# Design review: a minibinder against a DUF1254 domain-containing protein

The target is a DUF1254 domain-containing protein from Gammaproteobacteria.

Target sequence: MAQITDKMAQDAYIYGYSMDEAYKFFYETAVKTDTPLNRFQNIRHLADDTYTDHPTINNDTLHLQGWLDLSAEPVIISVPDMDKGRYWILHTMDMGHYTTSMIGSRTHGTKGGHFMFASRSWKGETPASVTEVIRVDSDILKVMGRIMATSKDDEKVALGYMDDWNVRTLSAYLGQPGPKATEHQWPDPASTNWLQRVNFVLCQGDMGTADKHWLAQYKETGLAPCNTKLSAAQMAAAKQGEKQGLAYLNALLPKMTSSEGLLGTRAELQNQKRDLFAEGTLIGQWGLPPEESVTLR

Starting binder sequence: GETAEQYLDRLVSEGFSPKEAALRFAEIFERAGSPIAAAVMRILAKKEPKDEYERQEALDFISDRIDFFFTRDGLRLSDYL

Folding the sequences together gives this model.
């Protein structure tokens, strides 16, 4: 009979915290709202109280947001060429709360393109017209697109660019029939615990393979991709681990006073660097580019 | 009412830097009882943009985390202004 220590249960929860937070956010914003995947939901307005007479108020952006599902096939986001000096960004984040790409005016100037997002394990040919392939470990991917509008007159130009942003499955991009969209059975947070949801997240793509060193350390807890058969002992340990893990994470808050205590990538963090991983877990990386992920000093 | 993102845009229009805006939201999250969100805002406030592109990027990161935490905690901005 495998034994589940309190420390193992606690550490498993700390590992899974950011994944569970990302999943609950996905559930709240896409599943509960019945929002289509692989589509933009455009936010097409500047703030009503934007001060239009002053040059400094020209920092408003138009937003495109959505969730990609890469489980059936890659998805291509197309961005038009834009006018000189136009700020734009395509920011993507995985279900571990890690930034997976930051494509935009800093990297490409005003040259647009066709950006193909694919599961790491996807085995197919990339069309020659694709500008860049972004391989990710998570089949579910948050997408945020932003386009600067500098005035009410400029907003019409920016809206024109926004209308040319699009999301297509690879098959749609090629004008071909494609595989059937995956029918997911999304765990409802009202009737599942963090471990059941994290096991689901690990099941969606290649995160389980990427994290197998971490998973091996906690296997007695039942933490594993696609594992839906948890013992009573594992369910009890998950509950205790959540209590102890959250207490541990809250105790770290006073230590989070420096950007140097910010995030490492999941692949860079090890159990022996538990405090660094726990700090990264609390912060999440949805607001940070990959090059700003840090190891502790 | 005014969304958290609309408030961010208004602060910027009133001359707040990304740092000043992030610190304002840290205070809001403290009043809302969200110390994790407040800590994240303080970390984002340490970013020192070197040009207009970095400045807009910093604002985008602030906006994304505000959306996440307001959604997660079910916050209404007006309750904490």
């Amino acid at each position: 009979m495998a034994q589940i220590t309190d420390k193992m249960a606690q550490d498993a929860y700390i590992y899974g915290y950011s994944m569970d937070e990302a999943y609950k956010f996905f559930y709240e914003t896409a599943v509960k709202t019945d929002t289509p995947l692989n589509r933009f939901q455009n936010i097409r307005h500047l703030a009503d109280d934007t001060y239009t007479d002053h040059p400094t108020i020209n920092n408003d952006t138009l937003h495109l947001q959505g969730w990609l599902d890469l489980s059936a096939e890659p998805v291509i986001i197309s961005v038009p060429d834009m006018d000189k000096g136009r700020y734009w960004i395509l920011h993507t984040m995985d279900m571990g709360h890690y930034t997976t790409s930051m494509i935009g005016s800093r990297t490409h100037g005003t040259k647009g393109g066709h950006f193909m997002f694919a599961s790491r394990s996807w085995k197919g040919e990339t069309p020659a017209s694709v500008t860049e392939v972004i391989r990710v470990d998570s089949d579910i991917l948050k997408v945020m697109g932003r386009i600067m509008a500098t005035s009410k007159d400029d907003e019409k130009v920016a809206l024109g660019y926004m209308d040319d942003w699009n999301v297509r499955t690879l098959s749609a991009y090629l004008g071909q029939p494609g595989p059937k969209a995956t029918e997911h059975q999304w765990p409802d947070p009202a009737s599942t615990n963090w471990l059941q949801r994290v096991n689901f997240v690990l099941c969606q793509g290649d995160m389980g393979t990427a994290d197998k060193h971490w998973l091996a350390q906690y296997k007695e807890t039942g933490l594993a991709p696609c594992n839906t058969k948890l013992s009573a002992a594992q369910m009890a340990a998950a509950k205790q681990g959540e209590k102890q893990g959250l207490a541990y994470l809250n105790a770290l808050l006073p230590k989070m006073t420096s950007s140097e205590g910010l995030l490492g990538t999941r692949a860079e963090l090890q159990n022996q660097k538990r405090d660094l991983f726990a700090e990264g877990t609390l912060i999440g990386q949805w607001g940070l580019p990959p090059e700003e992920s840090v190891t502790l000093r | 009412g005014e969304t958290a993102e609309q408030y961010l845009d208004r602060l910027v229009s009133e001359g707040f830097s990304p740092k000043e805006a992030a610190l304002r939201f840290a205070e809001i999250f403290e009043r809302a009882g969200s110390p994790i969100a407040a800590a994240v805002m303080r970390i984002l406030a340490k970013k020192e943009p070197k040009d207009e592109y970095e400045r807009q990027e910093a604002l985008d990161f602030i906006s994304d985390r505000i959306d996440f935490f307001f959604t997660r905690d079910g916050l209404r901005l007006s309750d904490y202004l």

Every structure and outcome here is a computed prediction, and none rests on a binding measurement.

## 1. F68W

The predicted affinity conferred by F68W trails that of the starting design, which remains the working design. Binder Phe68, on helix 4, lies against target Glu21, Phe25 and His97. Tryptophan keeps the Glu21 and Phe25 contacts but loses His97, suggesting that the larger ring fits less well.

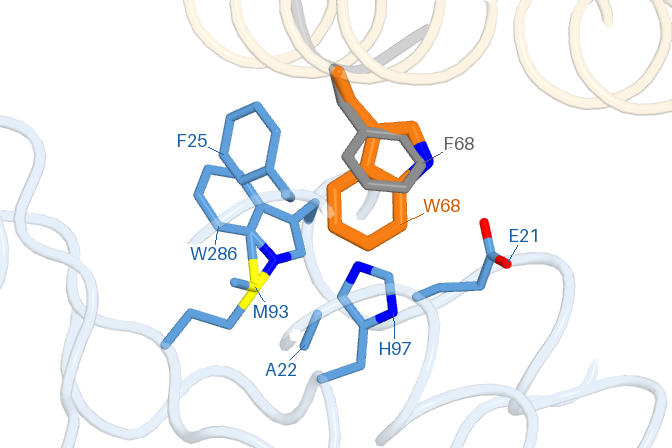
F68W, with the old side chain gray, the new one orange, and target residues including Glu21, Phe25 and His97 blue. Only one of the repeated predictions is pictured each time, with dashes for its possible hydrogen bonds; the text counts only contacts that most of the models share.

## 2. A39M and T71W

This variant carries A39M and T71W, and it is predicted to bind far more loosely than the working design. Binder Ala39 on helix 3 grazes target Leu253, while Thr71 on helix 4 rests against target Phe25. The variant cannot be placed reliably on the target. Crowding is plausible, but neither substitution can be singled out.

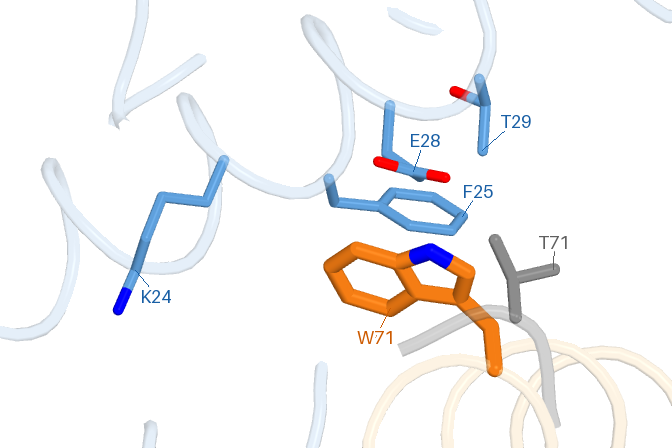
T71W beside target Phe25, Glu28 and Thr29.

## 3. S63Q

With S63Q, modelled binding comes out far stronger, and the substitution is carried forward. Binder Ser63 on helix 4 hydrogen-bonds to target Arg146. Glutamine keeps that bond and also reaches target His63, while binder Arg65 gains a hydrogen bond to target His97. The longer polar side chain probably helps by extending this network.

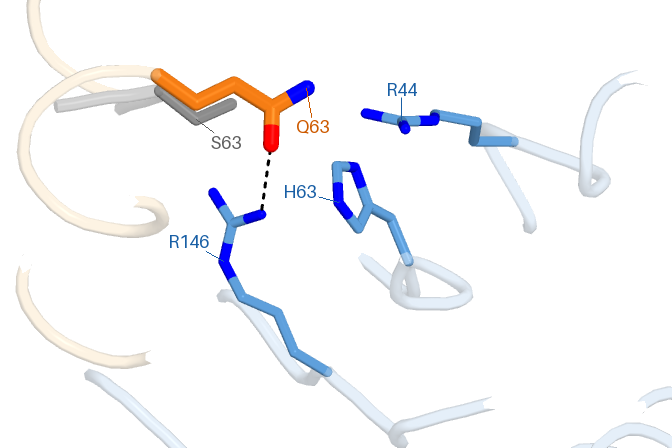
S63Q with target Arg44, His63 and Arg146.

## 4. E5R, L44Q and Q63R

The computed affinity conferred by E5R, L44Q and Q63R falls far below that of the working design. Beforehand, binder Glu5 on helix 1 pairs with target Arg44 and hydrogen-bonds to target His63. Binder Gln63 bonds to target His63 and Arg146, and Leu44 on helix 3 brushes target Gly287.

No dependable bound structure emerges for the variant. Repulsion between the new arginines and the target's own may contribute, though the effects are not separated.

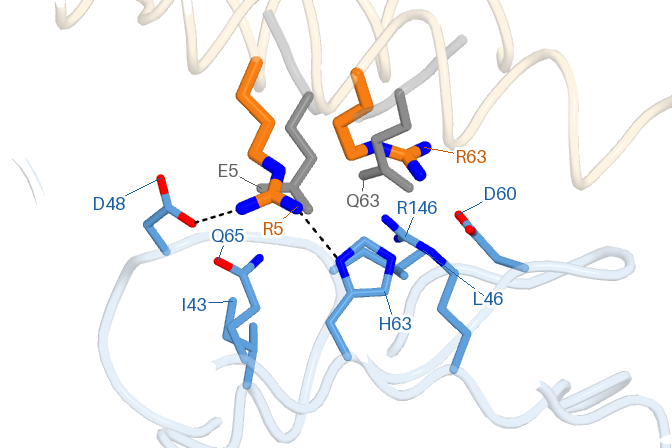
Q63R and E5R near target Asp60, His63 and Arg146.

## 5. L44A, D64S and R65K

Here L44A, D64S and R65K are evaluated, and the result is a far looser predicted binder than the working design. On helix 4, binder Asp64 forms a salt bridge with target Arg146 and touches Trp286. Binder Arg65 hydrogen-bonds to target His97 and meets Gly287, which binder Leu44 only skims.

Serine removes a charge and lysine offers fewer hydrogen-bonding options. Either could matter, but the variant's placement is too uncertain to show new contacts.

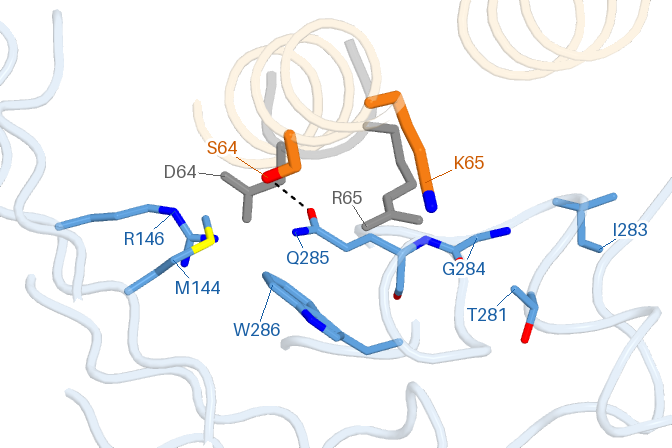
R65K and D64S with target Arg146, Ile283 and Trp286.

## 6. F61D

With F61D, predicted binding comes out far weaker than for the working design. Binder Phe61 on helix 4 nestles against target His91, Gly287, Leu288 and Pro289. Aspartate gives up that packing and brings a negative charge near target Glu292, both likely penalties. Binder Asp60 also loses its packing with target Tyr87, and binder Arg65 its bond to target His97.

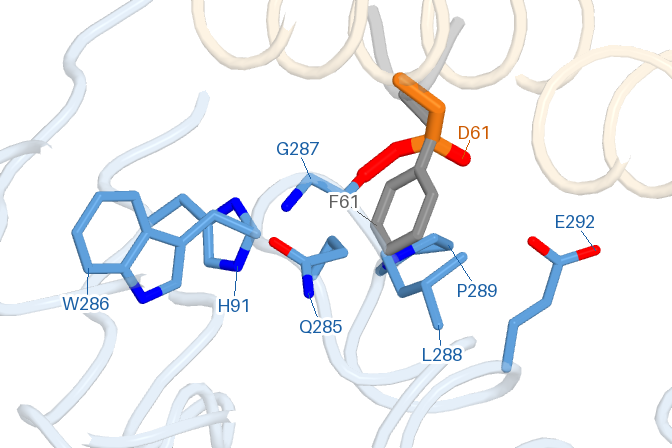
F61D among target His91, Leu288, Pro289 and Glu292.

## 7. L8Y, D9R and Q63E

The expected affinity conferred by L8Y, D9R and Q63E exceeds that of the working design, and all three are kept. On helix 1, binder Asp9 pairs with target Arg44 but sits near the like-charged target Asp60. Arginine instead forms a salt bridge with that aspartate and hydrogen-bonds to the backbone of target Thr61.

Binder Glu63 trades glutamine's hydrogen bonds for a salt bridge with target Arg146, and binder Glu57 gains packing against target Arg106. Position 8 has no lasting target contact either way. Better charge matching may explain the gain, which belongs to the set as a whole.

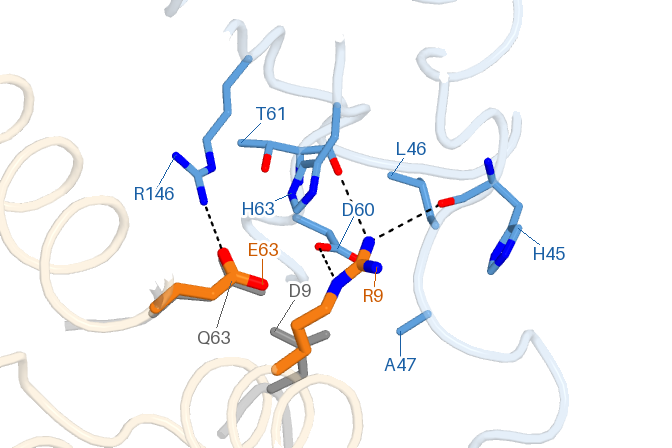
D9R and Q63E with target Asp60, Thr61, His63 and Arg146.

## 8. F69M

The substitution under review is F69M, and it yields a looser modelled binder than the working design. Binder Phe69 on helix 4 only grazes target Gln285, and methionine makes no persistent contact. Binder Glu57 also loses touch with target Met102. These small changes do not clearly explain the decline.

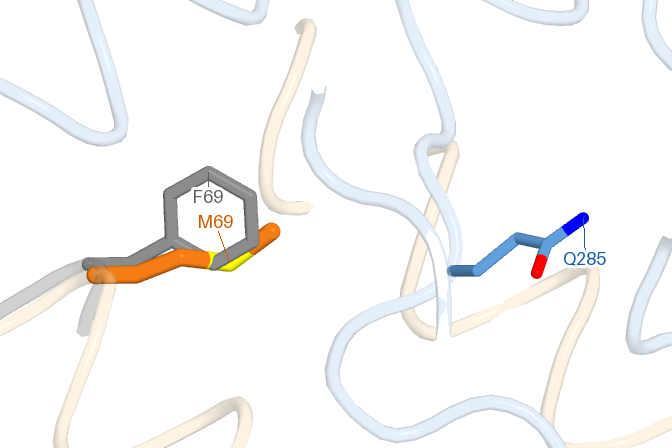
F69M near target Gln285.

## 9. S13R and T71V

With S13R and T71V, computed binding comes out stronger, and both join the working design. Binder Ser13 on helix 1 skims target Tyr51 and Thr56 through Asn58, whereas arginine settles against Asn58. Binder Val71 keeps threonine's contacts with target Phe25 and Glu28 and adds Thr29. Binder Ile43 also gains contact with target Thr257. Fuller packing at either site could be responsible.

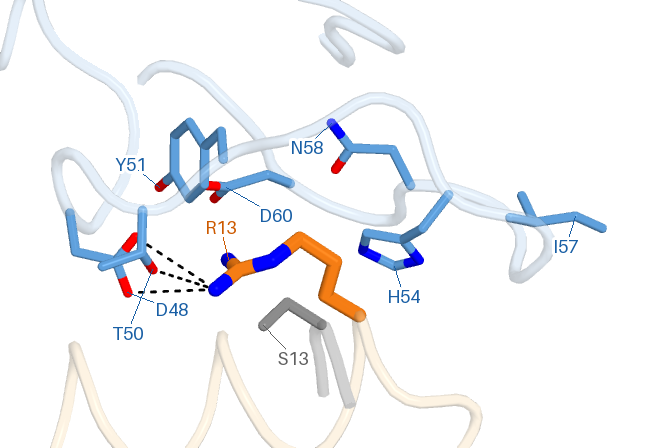
S13R beside target Tyr51, Ile57 and Asn58.

## 10. R9Y

The predicted affinity conferred by R9Y roughly equals that of the working design, so Arg9 stays. Tyrosine gives up the backbone bond to target Thr61, but lies against target Ala47, Asp60 and His63 and hydrogen-bonds to His63 and Arg146. Among other shifts, binder Asp64 loses its salt bridge with target Arg146, so gains and losses may cancel.

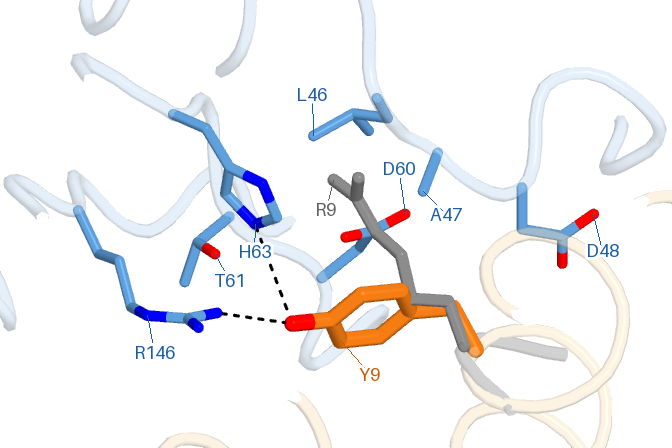
R9Y with target Ala47, Asp60, His63 and Arg146.

## 11. K46T and K47Y

This variant combines K46T and K47Y, and it is expected to bind about as tightly as the working design. Neither is kept. Binder Lys46 on helix 3 hydrogen-bonds to the backbone of target Thr257, a residue that threonine only brushes. In the following loop, Tyr47 replaces lysine's glancing contacts with packing against target Pro289, perhaps compensating.

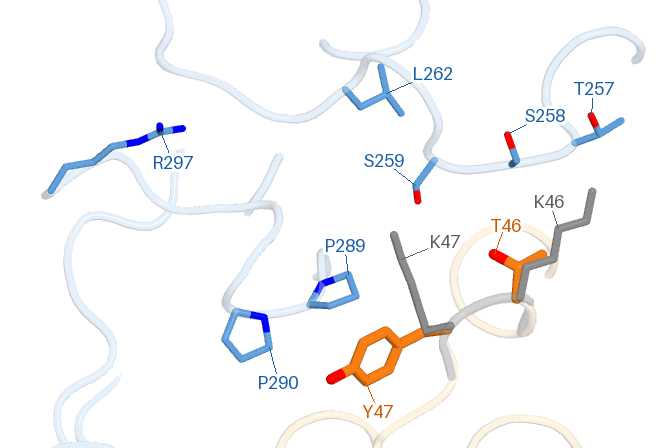
K47Y and K46T near target Thr257, Ser259 and Pro289.

## 12. E5P and K47R

With E5P and K47R, modelled binding comes out about level with the working design, which is retained. Binder Glu5 by now only grazes target His63, and proline has no stable contact. Arg47, like lysine, merely skims target Ser259. Both positions seem peripheral here, and new contacts from binder Glu2 and Arg10 to target Tyr51 bring no evident net benefit.

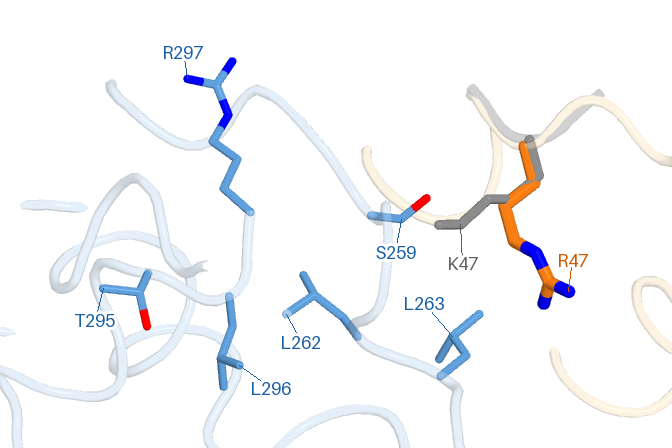
K47R near target Ser259 and Thr295.

## 13. R55K

The computed affinity conferred by R55K approximately matches that of the working design, and Arg55 stays. Neither side chain at this helix 4 position engages the target consistently, which probably explains the tolerance.

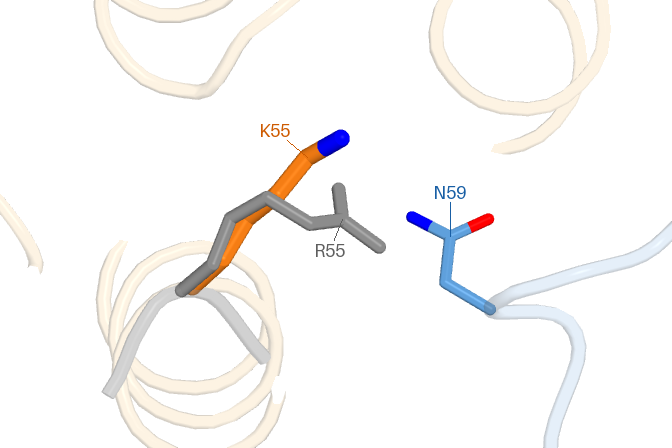
R55K with target Asn59.

## 14. D64N and R65V

Next, D64N and R65V are evaluated, giving a looser predicted binder than the working design. Binder Asn64 makes a hydrogen bond to target Arg146 in place of aspartate's salt bridge. Binder Val65 loses arginine's bonds to target His97 and the Ile283 backbone, and only brushes Trp286. Helix 3 also loses packing against target Thr257 and Ile283. These combined losses appear to outweigh gains such as a salt bridge from binder Lys47 to target Glu292.

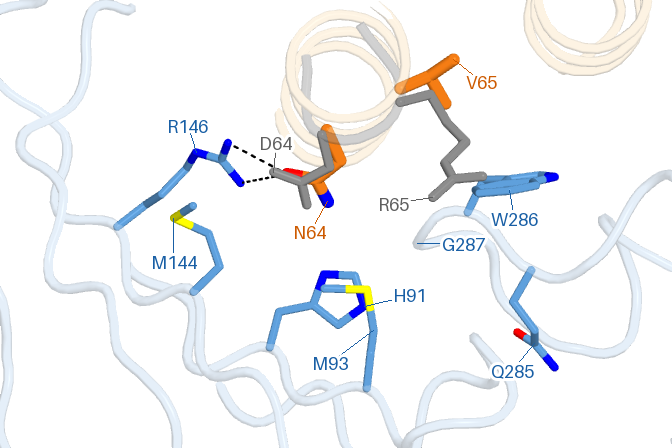
D64N and R65V with target His91, Arg146 and Trp286.

## 15. R55S

With R55S, predicted binding comes out about equal to that of the working design, which is unchanged. Serine, like arginine, has no sustained target contact. Despite a few contact shifts elsewhere, neither length nor charge seems important at this binder position.

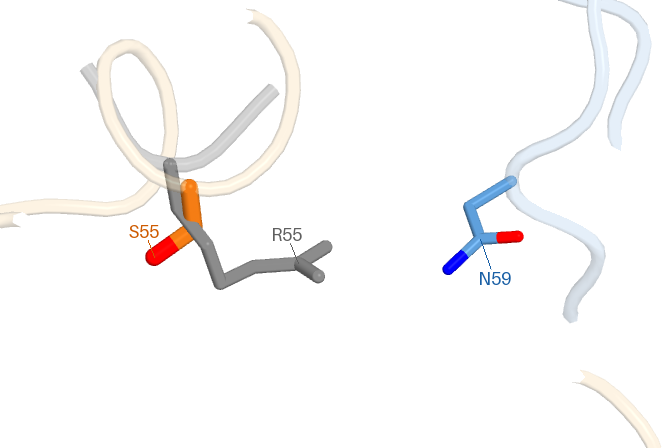
R55S with target Asn59.

## The resulting design

The best design is variant 9, which carries L8Y, D9R, S13R, S63E and T71V relative to the start. It is predicted to bind far more strongly than the starting design, and its interface is modelled with confidence.

Final sequence: GETAEQYYRRLVREGFSPKEAALRFAEIFERAGSPIAAAVMRILAKKEPKDEYERQEALDFIEDRIDFFFVRDGLRLSDYL

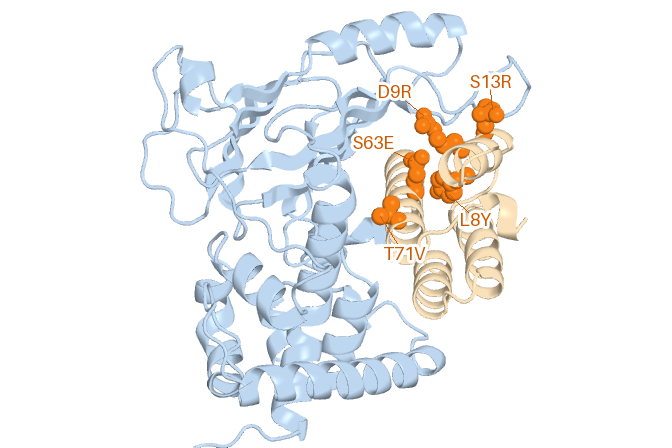
The final complex, with the target pale blue, the binder pale orange, and side chains that differ from the start as orange spheres.

## What this target wants from a binder

The predictions favor an interface built on binder helix 4. Phenylalanine is preferred at position 61, against target His91, Met102 and Trp286, and at 68, against target Glu21, Phe25 and His97. Acidic side chains at binder positions 60, 63 and 64 surround target Arg146, with glutamine also far better than serine at 63. Binder Arg65 supplies hydrogen bonds to target His97 and Ile283. Binder Glu57 and Arg72 pair with target Arg106 and Glu21, respectively, though neither is varied.

Around this core, the favored combinations put arginine at binder positions 9 and 13 and valine at 71, and tyrosine serves about equally at 9. On helix 3, the untested Pro35, Ile36, Val40 and Ile43 provide nonpolar packing. Binder positions 5, 46, 47 and 55 show some tolerance.

The predictions argue against aspartate at 61, tryptophan at 68 and methionine at 69. On the evidence of combined substitutions only, they also disfavor enlarging 39 and 71 together, placing arginine at 5 and 63, and replacing the Asp64 and Arg65 pair.